User: A lone arginine stands out among the aromatic and acidic residues of this site on CobU, a cobalamin biosynthesis protein from Anoxybacillus.

The target sequence is: MHFVSGGAFQGKRKWVNAHYSFTHTPYSWYCAYENMFPLPHDETASVVVLEGIEHWIREYFFPYTDDEKEAIMSYIYAWERWEKEKKRTVIWIGCDISQGIVPIDSHERAWRDAVGWTYQQLARICSRVDYIWCGMNEQIK

The starting 66-residue minibinder is: SEENQKIIEELRAAKDDLKIAIAVAKHRVRQNGSLSEEEKQKVVDALARFRRDSGKSFDAAIKLLQ

Modelled complex:
């Protein structure tokens, strides 16, 4: 799998579109602000973009307990198995939310911690990791 | 054996799918406006117990195949 991170408005979507050139490949693009997190067994395309895992964590994997950590990991592993089963590609896009002042609200702090932990797991599991800054990539892995 | 490893992989996948399904169910219960907060909590607690108990059953079956 490929994990693409970077701050808000850094051009992550544009970079992914340019890098993969989806014009001749069936693909699905799931944005967390428009969709519930998709399940692999329902997917018929060969390329899947999963954008906004930080928002899915906030909405569906709350309160952030050990049970929710396990469910997030199960979700990531389900997509890894889907990718490995056939000639398929999974691309994760996650907004870097670690920048700026630590929130006063305990729920917002728990969410930031959950996202940070999840991004560490994605970076370990994914075969490629890129960070997008000002429309440019740095390949970290 | 190769057959045992295939069965183990299928059981791990099924265990993962169950954890995901329970997360979805808990979210839908929390959003159900026809349930009281007490009713929501009772259902969420039952789902958490079911996840734990079924997880033990998956792990026991996997261990026997190793």

How do they meet?

Advisor: Every structure and effect on binding here is computed, not measured. The binder's first helix runs from that arginine, target Arg81, past target Ser74 to a hydrophobic patch of Met36, Phe37, Tyr60 and Phe61. Its second helix reaches target Asp67 and Glu70. Each round is compared with the best design so far.

User: The first round is A13I + A23G. Binder Ala13 rests against target Arg81, and Ala23 against target Phe61. What happens?

Advisor: The pair is predicted to destabilize the complex greatly, leaving no reliable pose. Glycine removes a methyl group and favors helix poorly, which may contribute.

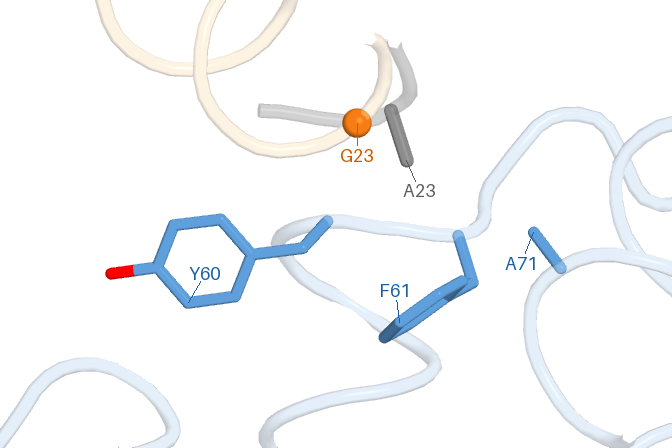
A23G near target Tyr60, Phe61 and Ala71, with the old side chain gray, the new one orange and target residues blue. Here and below, any dashes link polar atoms that lie close in one sampled model; a bond that most other predictions lack is treated as absent in the text.

User: What about A13E + R30L? Ala13 meets target Arg81, while Arg30 hydrogen-bonds to the backbone of target Phe62.

Advisor: Expect this to hurt badly. The binder's placement becomes uncertain. Leucine's side chain cannot make that hydrogen bond, a possible cause.

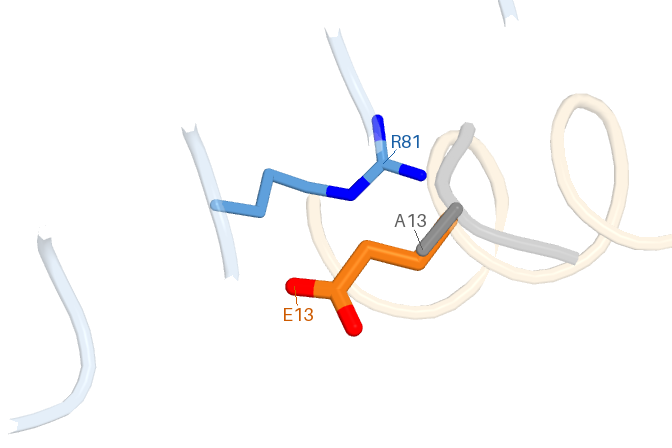
A13E beside target Arg81.

User: In K19P + S57G, Lys19 lies against target Ser74 and forms a salt bridge with Glu70. Ser57 has no lasting contact.

Advisor: These replacements are predicted to destabilize the complex, and no dependable pose emerges. Proline and glycine probably weaken the helices they enter.

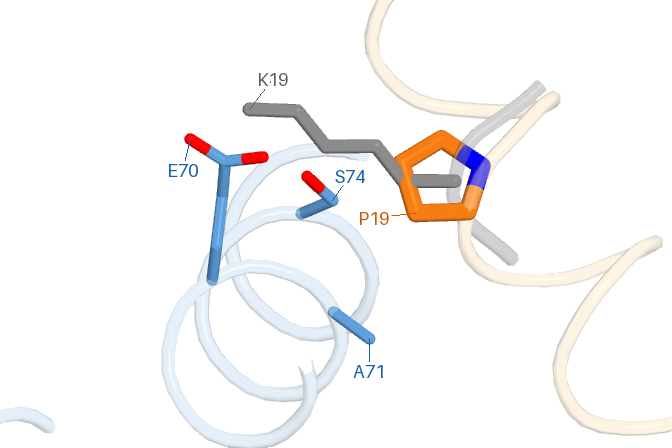
K19P with target Glu70, Ala71 and Ser74.

User: And D16P + A48E? Asp16 hydrogen-bonds to target Ser74 and pairs with Arg81; Ala48 grazes target Asp67.

Advisor: A large destabilization is predicted, with no clear binding arrangement. Proline would remove both polar links and strain the helix, while Glu48 could repel target Asp67.

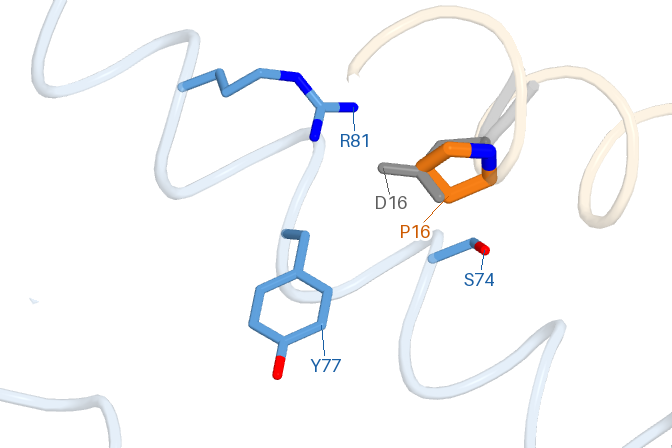
D16P laid onto the earlier design's pose, near target Ser74, Tyr77 and Arg81.

User: D16E + A23L enlarges Asp16, which links target Ser74 and Arg81, and Ala23, which touches target Phe61. How does it fare?

Advisor: It is expected to hurt. Without a trustworthy pose, I can only suggest that the longer side chains fit poorly.

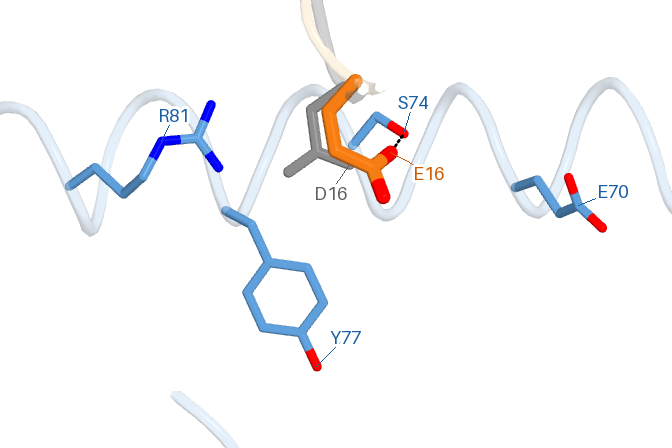
D16E among target Glu70, Ser74, Tyr77 and Arg81.

User: Take V24I + K26F. Val24 sits against target Met36 and Phe37, and Lys26 pairs with target Glu68.

Advisor: The prediction is a much less stable complex, with no settled pose. Phenylalanine forfeits the salt bridge, and isoleucine might crowd the patch; either could be responsible.

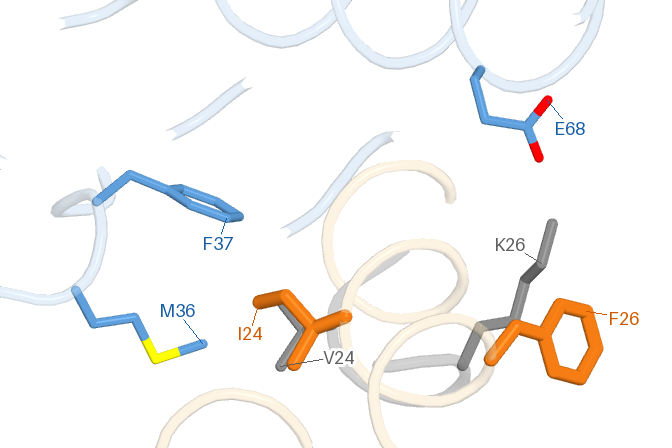
V24I + K26F with target Met36, Phe37 and Glu68.

User: A13Y + K19Y puts rings where Ala13 meets target Arg81 and Lys19 meets target Glu70 and Ser74. The result?

Advisor: This is expected to hurt considerably. No convincing pose remains to show which tyrosine causes trouble.

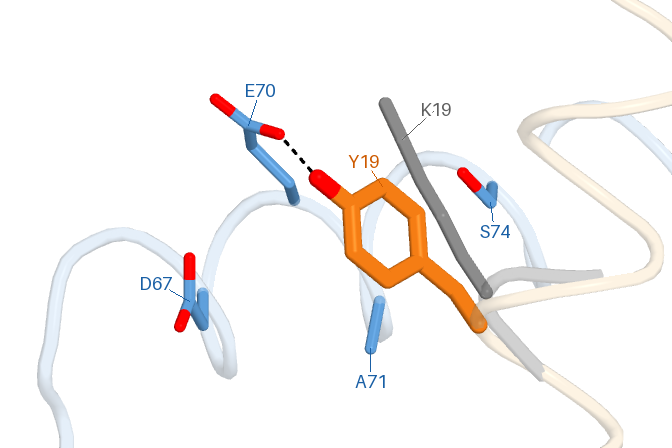
K19Y near target Asp67, Glu70, Ala71 and Ser74.

User: What of K19F + G33P? Lys19 has its salt bridge to target Glu70 and touches Ser74, while Gly33 is in a loop without steady target contact.

Advisor: The pair is predicted to stabilize the complex and becomes the best design so far. Phe19 lies against target Glu70, so the salt bridge appears dispensable. Pro33 stays clear of the target but may stiffen the loop. Their separate shares are unknown.

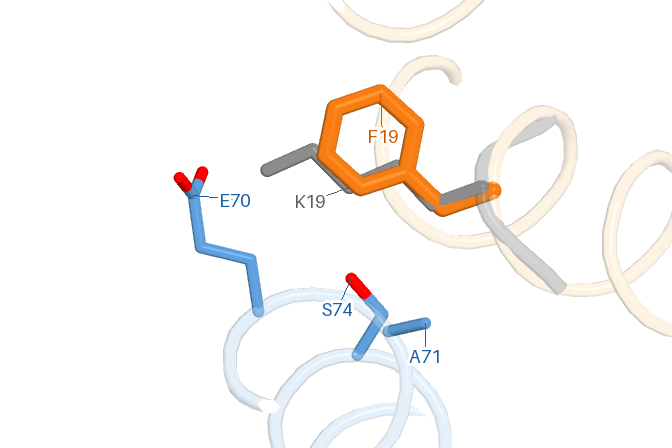
K19F beside target Glu70, Ala71 and Ser74.

User: Next is A13Q + D16E. Both old residues touch target Arg81, and Asp16 also bonds to target Ser74.

Advisor: Together they are predicted to destabilize the complex sharply, leaving its geometry unresolved. Glu16 now appears in two unfavorable pairs, hinting that the right charge is not enough.

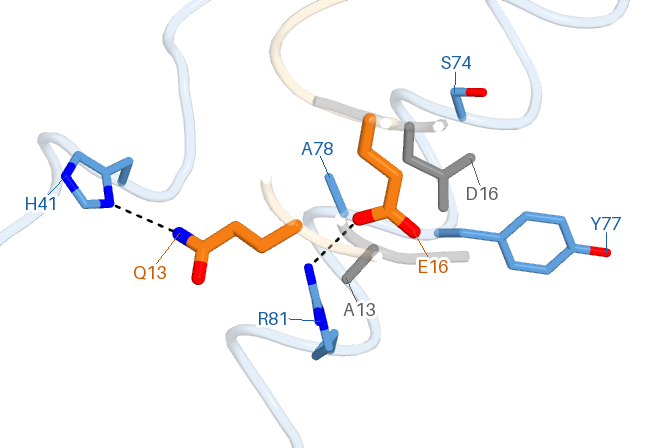
A13Q + D16E with target His41, Ser74, Tyr77, Ala78 and Arg81.

User: How about R12N + A13K? Arg12 just brushes target Arg81, and Ala13 rests on it.

Advisor: This is expected to help, and both replacements are kept. Asn12 still only brushes target Arg81, and Lys13 lies against it. The contacts hardly change, so they don't explain the gain.

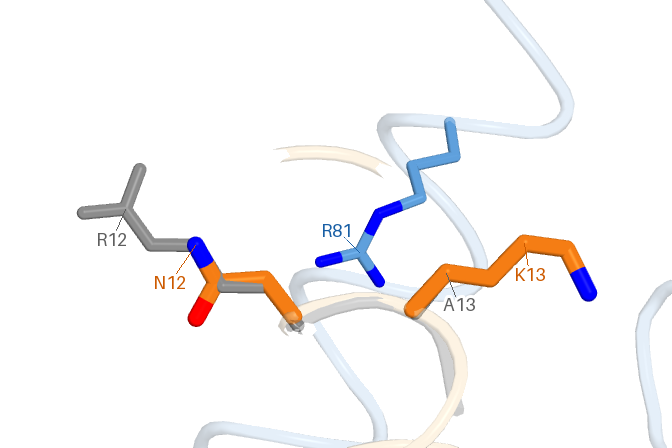
R12N + A13K beside target Arg81.

User: In D16I + R30K, Asp16 holds target Ser74 and Arg81, while Arg30 now only skims target Phe62, Pro63 and Glu68.

Advisor: Destabilization is predicted. The binder shifts, with Ile16 against target Ser74, Tyr75 and Ala78, and Lys30 against target Phe62. Binder Lys13 and Asp17 reach target His41, and Asn12 settles on target Arg81, but Lys13 leaves that arginine, Phe19 leaves target Glu70 and Ile20 leaves target Ser74. Aspartate's polar links may be what keeps the helix in register.

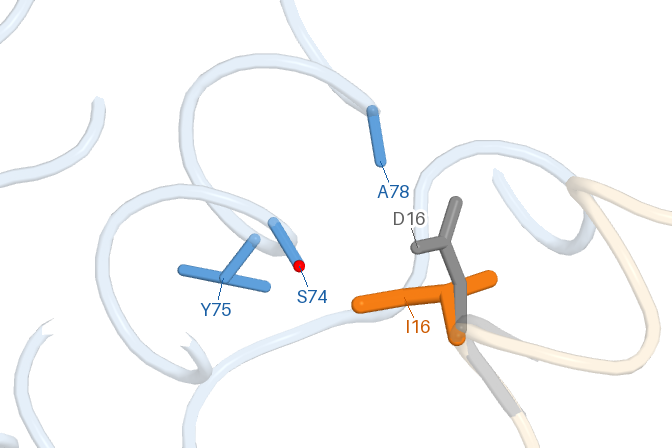
D16I with target Ser74, Tyr75 and Ala78, the old binder laid onto the new pose.

User: What does A23V + R52K do? Ala23 touches target Phe61, and Arg52 forms a salt bridge with target Asp67.

Advisor: It is predicted to stabilize the complex, giving a new best design so far. Val23 reaches target Phe37, Tyr60 and Phe61. Lys52 preserves the salt bridge, and binder Arg51 gains one to target Glu70. Valine plausibly fills the aromatic patch where glycine and alanine are too small and leucine too long, though none is tested alone.

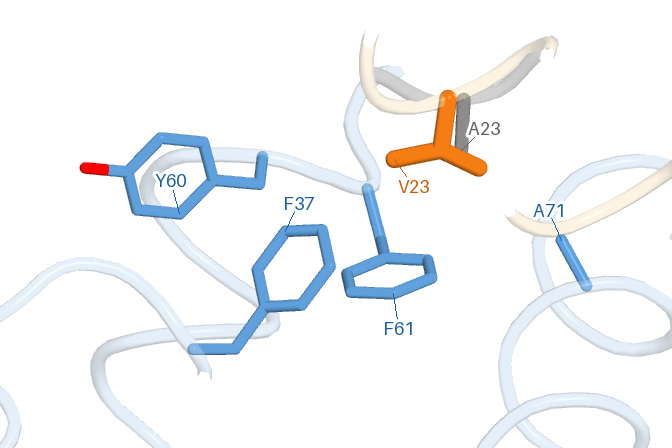
A23V among target Phe37, Tyr60, Phe61 and Ala71.

User: Consider D16S + R30L. Asp16 bonds to target Ser74 and Arg81, and Arg30 leans on target Phe62.

Advisor: That is expected to hurt a great deal. Ser16 touches target Ser74 and hydrogen-bonds to Arg81, but the salt bridge is gone. Leu30 loses hold of the target, although binder Lys26 now bonds to the backbone of target Phe62. A neutral hydrogen bond may be a poor substitute for the charge pair.

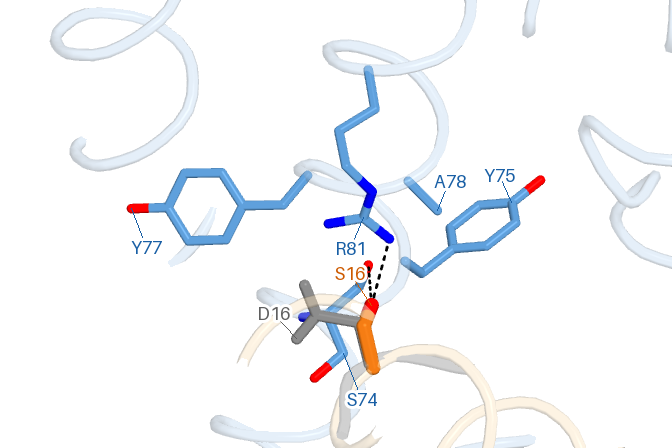
D16S near target Ser74, Tyr75, Tyr77, Ala78 and Arg81.

User: A25L + D59E changes two residues with no steady target contact. Any effect?

Advisor: The pair is expected to help and is carried forward. Neither new residue engages the target, and binder Lys52 loses its salt bridge to target Asp67. The contacts offer no explanation; a steadier binder fold is one possibility.

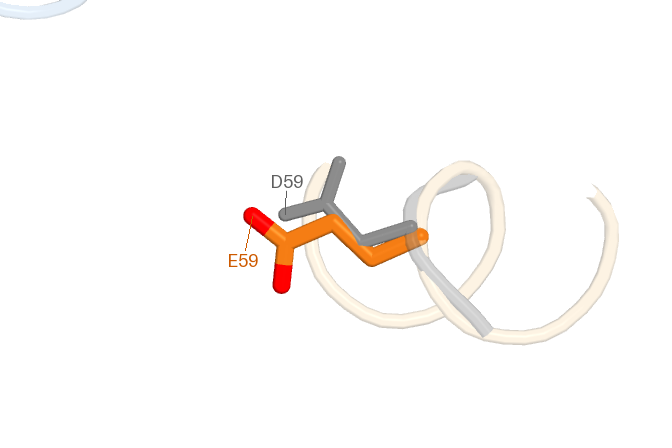
D59E, with no target residue close enough to draw.

User: And F19I + V23A? Phe19 covers target Glu70 and Ser74; Val23 contacts target Phe37, Tyr60 and Phe61.

Advisor: Here the complex is predicted to be strongly destabilized. Ile19 keeps both contacts and adds target Ala71, but Ala23 retains only target Phe61, and binder His27 parts from target Met36. Poorer filling of the hydrophobic patch is a likely contributor.

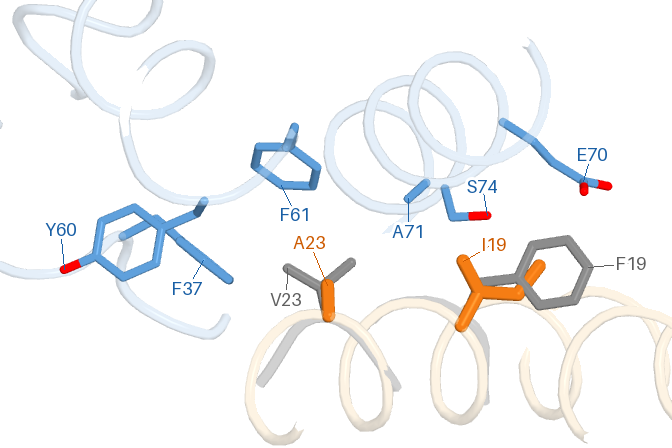
F19I + V23A with target Phe37, Tyr60, Phe61, Glu70, Ala71 and Ser74.

User: S54A + K56E replaces second-helix residues that have no regular contact with the target. What follows?

Advisor: Predicted stability is essentially unchanged, so the pair is not kept. Both new residues remain off the interface, probably why even a charge reversal matters little.

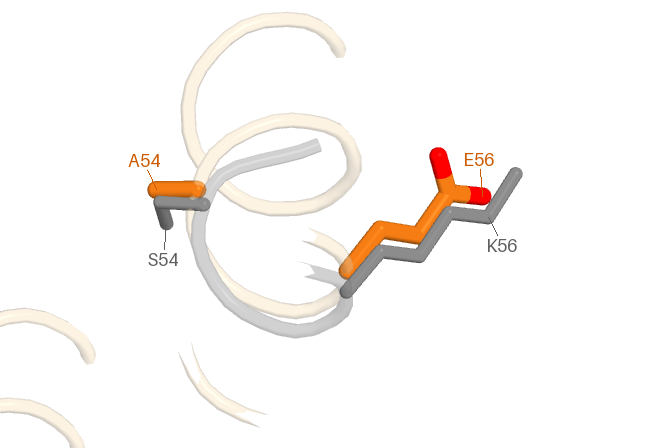
S54A + K56E, with no target residue within drawing range.

User: What about K42E + S54A? Neither Lys42 nor Ser54 holds on to the target.

Advisor: It is expected neither to help nor to hurt, and the best design so far stands. Binder Phe19 picks up target Ala71, but the replaced positions stay out of contact and seem tolerant.

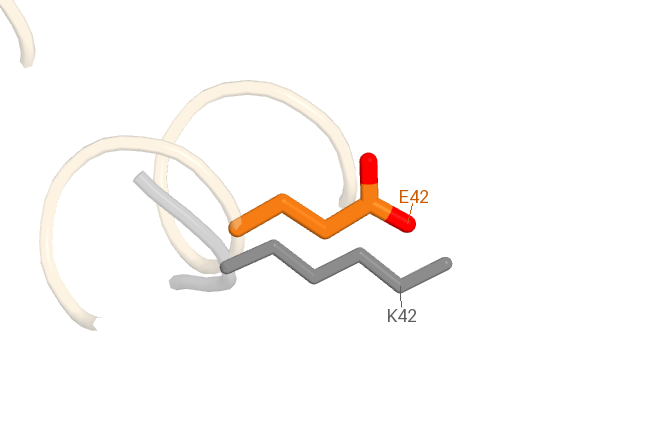
K42E, with no target residue near enough to show.

User: In K13Q + R51Y, Lys13 lies on target Arg81, and Arg51 forms a salt bridge with target Asp67. How does that go?

Advisor: A large loss of stability is predicted. Gln13 only grazes target His41 and Arg81. Tyr51 contacts target Asp67, Glu70 and Ala71, bonding to the backbones of Asp67 and Ala71, while binder His27 loses target Met36. The new contacts apparently cannot offset the lost charge pair and looser packing.

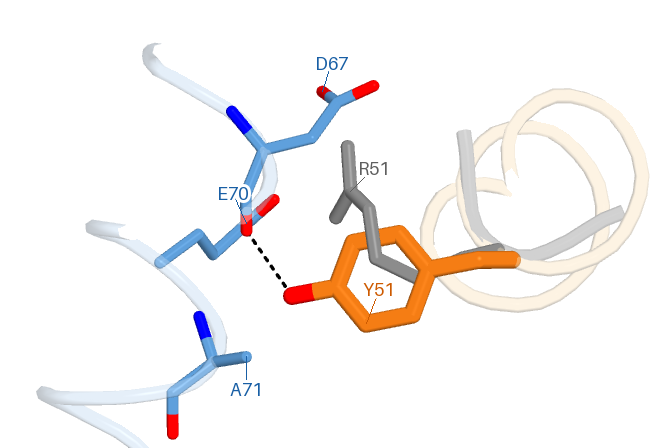
R51Y with target Asp67, Glu70 and Ala71.

User: Which design is best overall?

Advisor: The one carrying R12N + A13K + K19F + A23V + A25L + G33P + R52K + D59E. It is predicted to form a far more stable complex than the start, with a confidently modelled interface.

Its sequence is: SEENQKIIEELNKAKDDLFIAIVVLKHRVRQNPSLSEEEKQKVVDALARFRKDSGKSFEAAIKLLQ

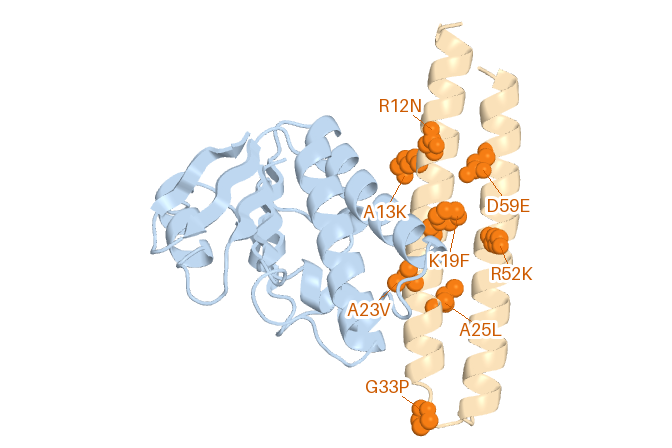
The final complex, with the target pale blue, the binder pale orange and side chains that differ from the start as orange spheres.

User: So what does this target want from a binder?

Advisor: The predictions favor an intact first helix with aspartate at position 16, linking target Ser74 and Arg81. Every pair that replaces it is expected to hurt. Nearby, they favor Lys13, alongside Asn12, against target Arg81, and Phe19 over target Glu70 and Ser74.

Compact hydrophobic side chains suit the middle: binder Ile20 on target Ser74 and Tyr75, Val23 on target Phe37, Tyr60 and Phe61, and Val24 on target Met36 and Phe37. Binder His27 adds packing on target Met36 and Tyr60. The acidic edge favors positive partners, with binder Lys26 facing target Glu68 and Arg51 facing target Asp67.

Because every replacement comes paired, the cautions are inferences. The predictions argue against proline or glycine within the helices, shrinking Val23 or extending it to leucine, replacing Arg30, and trading the salt bridges of Asp16, Lys26 or Arg51 for neutral contacts.